# Shaping a minibinder for the UPF0102 protein HNR48_003027

The target is the UPF0102 protein HNR48_003027 from Pseudoteredinibacter.

Target sequence: MRRQKNTQEQGAEQERLAAGYLRQQGLQLQERNYLCPHGEIDLIMQSESEWVFVEVRSRRLSQFSTALESIGPQKQQRLLRSAEHFLASRQISDAPCRFDVVAISLLPDGRSDIEWLPNAFGA

Starting minibinder: PIRVLGMALEIRRRSLEEFAREAAARRFPFDVEPDEEDPAYVVIYVFGQGPELARFVRSFKARDERR

Modelled complex:
């Protein structure tokens, strides 16, 4: 039996679980944990027509702040600026893009409840 | 919003074809990555609905560990 995962390993696993799900939905993974001066982007994906910047949120079942569509304005702004930084660093201009949220809750039986909000907020 | 259930498991790479066949029979989509620490293993992210997902994963993992 492998060792019980710590919090950092569980967070990384949930992020990879989200990426795996989005790949099964037809998105292509381009980068994980992109860091720049404006912040971090958990997953950078592509569809046929858009760049998709994904925030992965891990939640305990006891949390009551569950409105995933209401990522706060400051976090939205940091994600937007980070996405702009990524596109500029790759010399990509005028590319369509969107912002998605994936919320993951670990259930008592070891399954994860995955909620995907495409186009959770706009640029 | 779109909701789904998922689980991750680590199995021996040699068991991947059997996993894929059993998952397909149960209509569980899945994604596979190499294990970064041990190339004899893979990490599988498998998706589904209801309690059968957990039963399948636990049963397969137990069988794989006995090999």

All structures and binding outcomes here are predictions drawn from computer models, with nothing measured in the lab.

## The first strand and the neighboring sheet

Q: What does G6H, in the binder's first strand, do?

A: It is predicted to weaken binding. G6 makes a backbone hydrogen bond with target S112. H6 instead pairs with target I114, its ring touching and hydrogen bonding to target Y21, and the binder adopts a different pose. The original arrangement probably lacks room for the ring. The starting design remains the parent, the best so far, on which replacements are made.

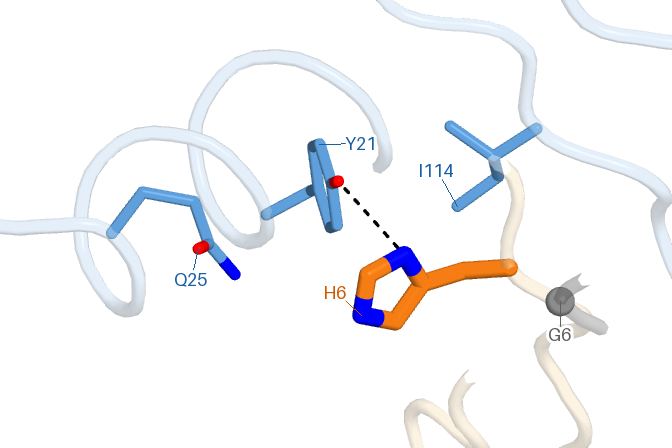
G6H near target Y21, Q25 and I114, with the old binder laid onto the new pose (old side chain gray, new orange, target residues blue). In every panel, a dashed line is a polar contact in that particular model; the description keeps to bonds found in a majority of the models.

Q: How does V4L+E33A, spanning the first and second strands, fare?

A: The modelled interface deteriorates sharply. V4 nestles against target Y21 and I114; leucine keeps the Y21 contact and the backbone bond to I114 but no longer packs against I114. Alanine erases the salt bridges from binder E33 to target R23 and R32. Either loss could be responsible.

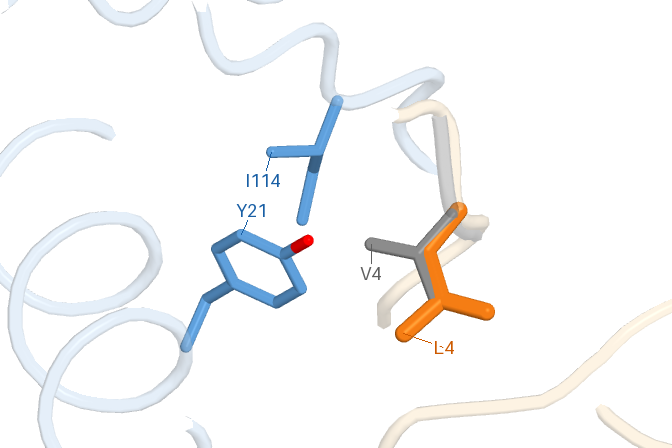
V4L beside target Y21 and I114.

Q: What about Y45Q, in the third strand?

A: This is predicted to be neutral, and the parent stays. Y45 lies against R16 and L17 on the target's helix, while glutamine touches only L17. Binder A8 also loses contact with target E13, and binder E36 loses its salt bridge to R16, suggesting that these interactions are dispensable.

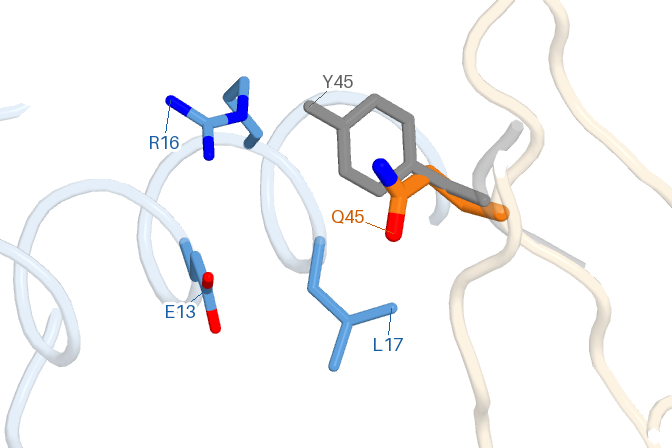
Y45Q with target E13, R16 and L17.

Q: Does M7F, back in the first strand, change anything?

A: Predicted binding is weaker. Both methionine and phenylalanine rest against target G110 and R111, so the contacts do not explain the difference. A flexible chain may follow this surface better than a rigid ring.

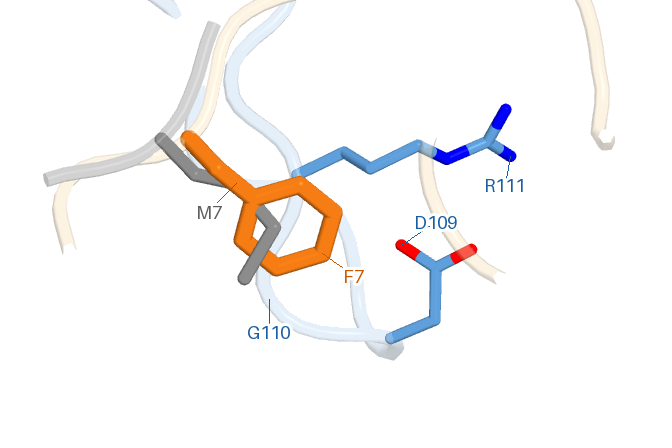
M7F next to target D109, G110 and R111.

## Facing the target's helix and N-terminus

Q: What follows from the charge reversal E33R?

A: The design is a far poorer predicted binder, and the model cannot place it reliably on the target. Binder E33 pairs with target R23 and R32. An arginine would face those same positive charges, so attraction probably turns into repulsion.

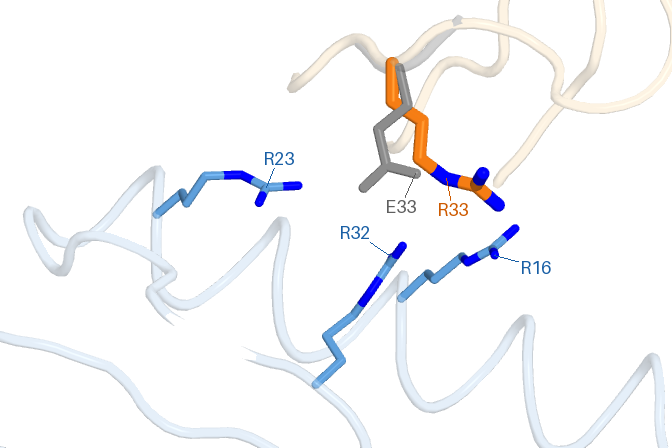
E33R laid onto the parent's pose, with target R16, R23 and R32.

Q: How does A8E+Y45I compare with the parent?

A: Predicted binding is about the same, so neither replacement is kept. Like alanine, E8 touches target E13, but it now brings a like charge close while forming a salt bridge with target R16; these effects may cancel. I45 preserves tyrosine's contacts with target R16 and L17. Elsewhere, binder E33 gains contact with R16, binder E36 loses its bridge to it, and binder F47 parts from L17.

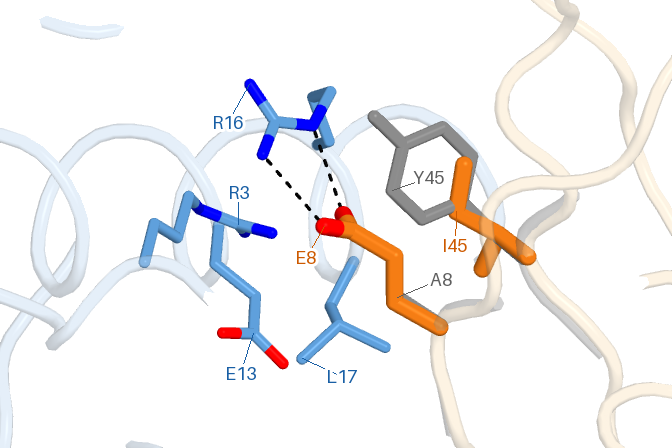
A8E+Y45I among target R3, E13, R16 and L17.

Q: And Y45L on its own?

A: The modelled interface holds level. Leucine covers target R16 and L17 as tyrosine does, while R16 again gains contact with binder E33 and loses its bridge to binder E36. Together with the glutamine and isoleucine designs, this suggests that position 45 needs no aromatic ring.

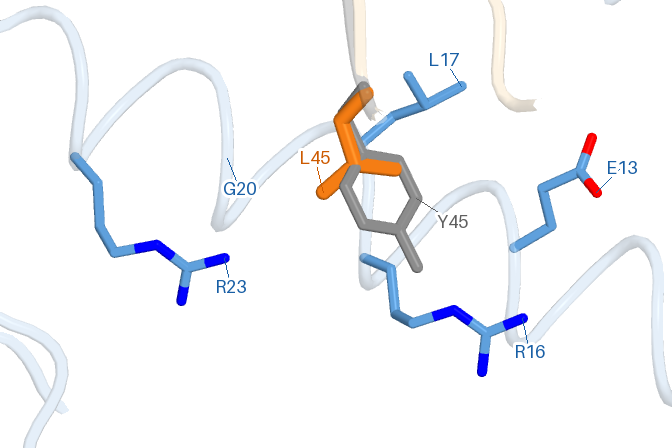
Y45L with target E13, R16, L17, G20 and R23.

Q: What happens when E36D shortens a side chain in a binder loop?

A: The replacement is predicted to be neutral. Aspartate is one carbon shorter than glutamate, but it carries the same charge and still forms the salt bridge with target R16.

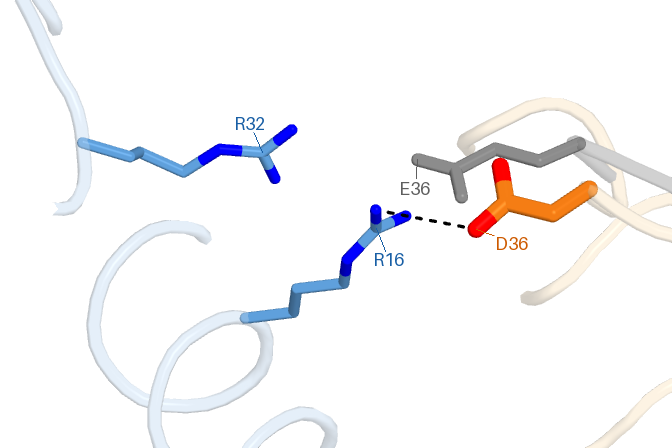
E36D near target R16 and R32.

Q: What does D38Q do in the same loop?

A: Predicted binding is essentially unchanged. Binder D38 only grazes target R2, and glutamine makes no lasting contact, so this charge probably contributes little. The starting design is still the parent.

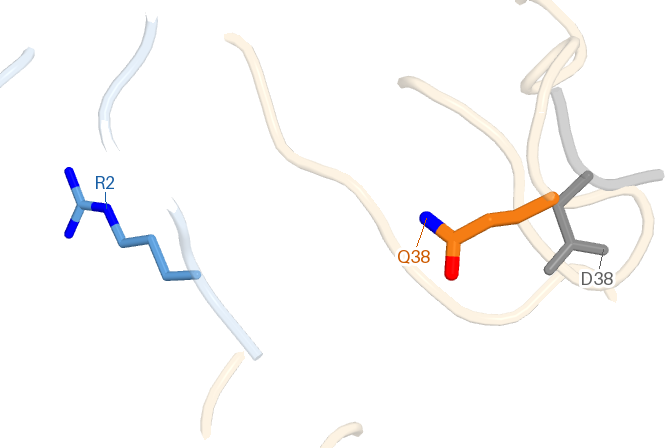
D38Q with target R2.

## Strand pairing and backbone contacts

Q: What is the effect of V4P, in the first strand?

A: It is predicted to be strongly deleterious, and no dependable binding pose emerges. V4 contacts target Y21 and I114 and shares backbone hydrogen bonding with I114. Proline has no amide hydrogen and fits poorly in a regular strand, so it likely disrupts the pairing between the proteins.

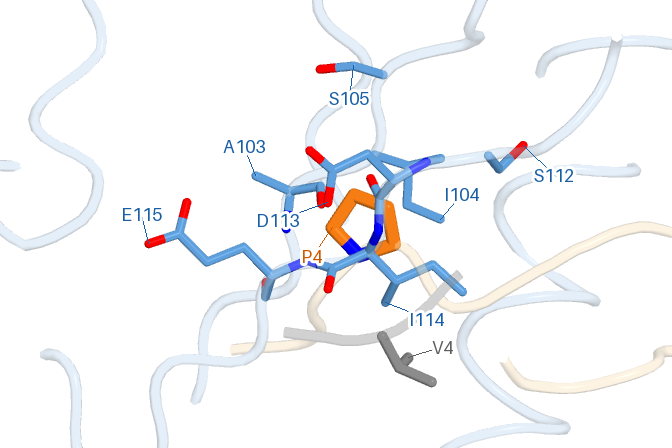
V4P laid onto the parent's pose, with target A103, I104, S105 and S112 through E115.

Q: How does V4Y fare at the same site?

A: Predicted binding is much weaker. Tyrosine retains valine's backbone bond to target I114 and its contact with target Y21 but, like leucine, loses the packing against I114. Binder D31 also loses touch with target G20. Backbone pairing alone seems insufficient: the site appears to suit valine's compact, branched shape.

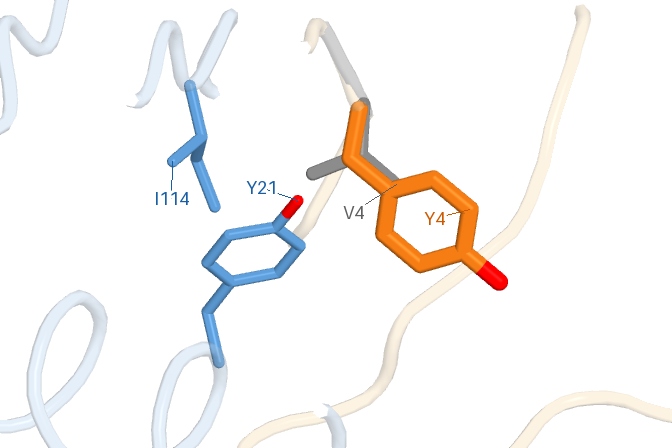
V4Y beside target Y21 and I114.

Q: What about the small side chains of V4S+G6A?

A: The modelled interface deteriorates. S4 keeps the target Y21 contact and the backbone bond to target I114, but again the I114 packing disappears. A6 preserves glycine's backbone bond to target S112. Binder L5 and A8 lose their respective contacts with target R111 and E13. The drop is smaller than with V4Y, perhaps because serine avoids crowding, though its effect cannot be separated from alanine's.

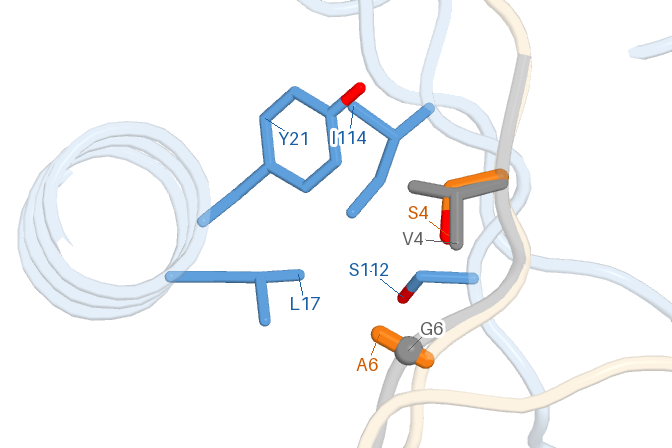
V4S+G6A with target L17, Y21, S112 and I114.

Q: Does F30M, in the second strand, matter?

A: This design is an equivalent predicted binder, and the parent stays. With either residue, position 30 hydrogen bonds to target Q24 through its backbone, which probably explains why the side chain can change.

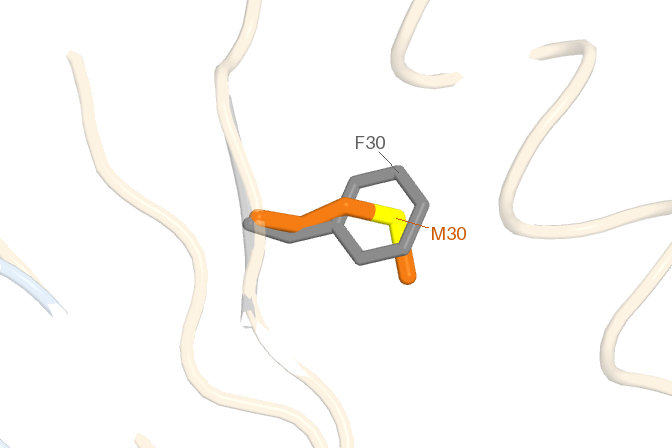
F30M, with no target residue close enough to be drawn.

## The ends of the first strand

Q: What does I2H+E10R do?

A: The modelled interface improves, and this design becomes the parent. H2 keeps isoleucine's backbone bond and packing with target W116 and also reaches target P118. R10 gives up the salt bridge that E10 makes with target R2 and finds no stable partner, while binder P1 and R3 stop packing against target E115. A flat histidine ring may suit the tryptophan and proline surface, but neither replacement can be credited alone.

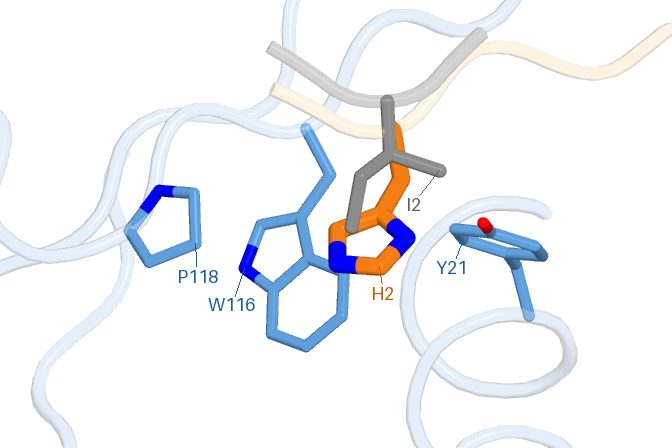
I2H near target Y21, W116 and P118.

Q: On this parent, how does P1Q+H2I fare?

A: It is predicted to weaken binding, so P1 and H2 stay. Binder P1 sits against target L117, whereas glutamine only brushes target E115, W116 and L117. Restoring isoleucine keeps the W116 interactions but loses target P118, and binder R3 regains its packing with E115. This fits a useful role for histidine, although losing proline could equally explain it.

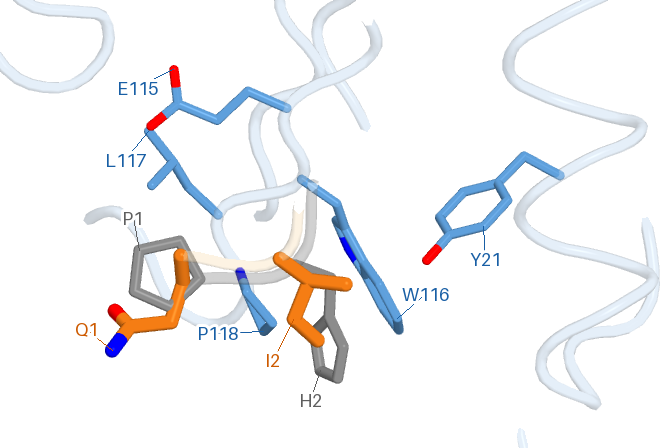
P1Q+H2I with target Y21, E115, W116, L117 and P118.

## Around target R111 and L17

Q: What happens when L5Q puts a polar side chain in the first strand?

A: Predicted binding is stronger, and L5Q joins I2H+E10R in the parent. Leucine lies against target R111 and D113, both charged. Glutamine trades that packing for a hydrogen bond to R111. Its amide probably suits this polar patch better than a hydrocarbon does.

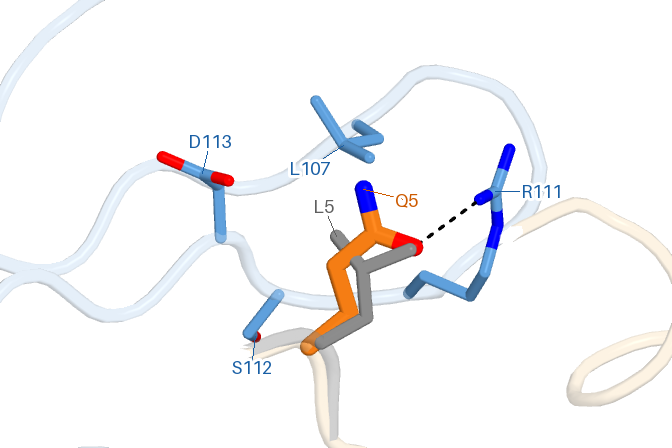
L5Q with target L107, R111, S112 and D113.

Q: What comes of F47Y+A54G, in the third strand and second helix?

A: The pair is predicted to be neutral and is not carried forward. Y47 keeps phenylalanine's contacts with target L17, G20, Y21, Q24 and I114, adding hydrogen bonds to the backbone of L17 and Y21. G54 retains little of alanine's contact with target R111, and binder R58 stops packing against target D109. A gain and a loss may cancel, or both may be small.

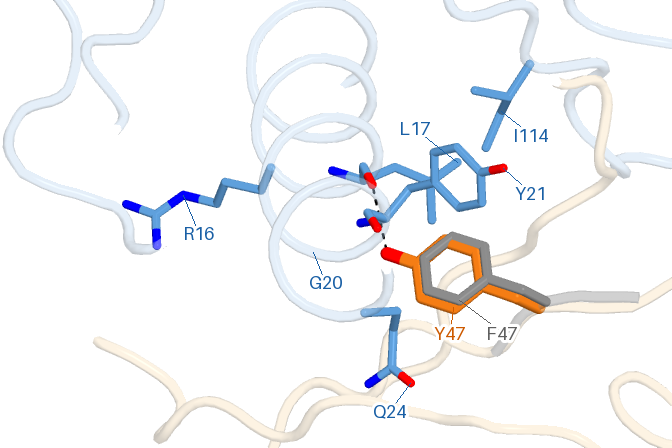
F47Y among target R16, L17, G20, Y21, Q24 and I114.

Q: How does G6A+P51G, in the first strand and second helix, compare?

A: It is a poorer predicted binder, so the parent stands. A6 keeps the backbone bond to target S112 and adds contact with target L17, but binder A8 and R58 lose their packing with target E13 and D109, respectively. Position 51 only skims target R111 with either residue. The added methyl may nudge the strand, or glycine may loosen the helix; this design cannot distinguish the two.

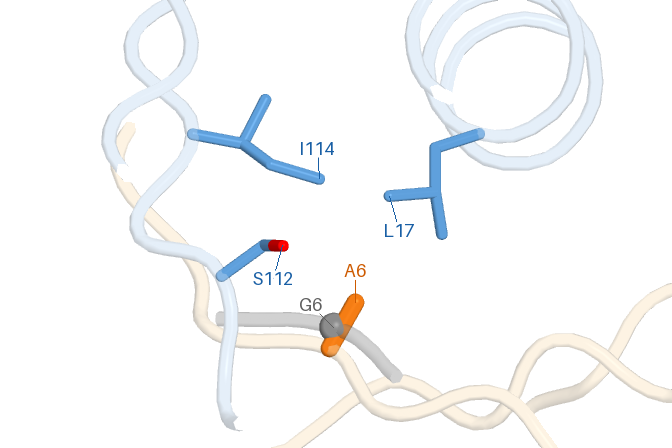
G6A beside target L17, S112 and I114.

## What this target wants from a binder

The best design carries I2H+L5Q+E10R and is a far better predicted binder than the start, with a confidently modelled interface.

Final sequence: PHRVQGMALRIRRRSLEEFAREAAARRFPFDVEPDEEDPAYVVIYVFGQGPELARFVRSFKARDERR

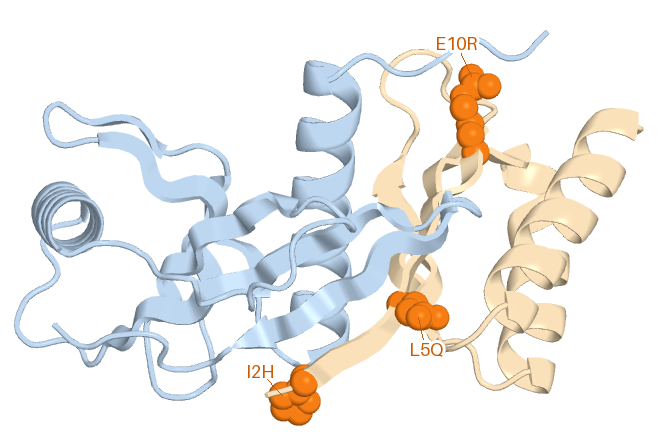
The final complex, with the target pale blue, the binder pale orange and the side chains of I2H+L5Q+E10R as orange spheres.

The predictions favor a binder strand whose positions 2, 4 and 6 pair with the backbone of target W116, I114 and S112. Position 4 does best as a compact, hydrophobic valine against target Y21 and I114, and position 6 as glycine, although alanine there appears only alongside other replacements. Polar glutamine is preferred at 5, facing target R111, and flexible methionine at 7. Proline at 1, histidine at 2 and arginine at 10 have support only from paired replacements, and histidine's contact with target P118 does not persist in the final model.

Against the target's helix, the models favor an acidic residue at binder position 33, near target R23, and accommodate an aromatic ring at 47. Binder positions 30, 36, 38 and 45 tolerate the replacements tried.

The predictions argue against proline or bulky side chains at 4, larger residues at 6, phenylalanine at 7 and a positive charge at 33.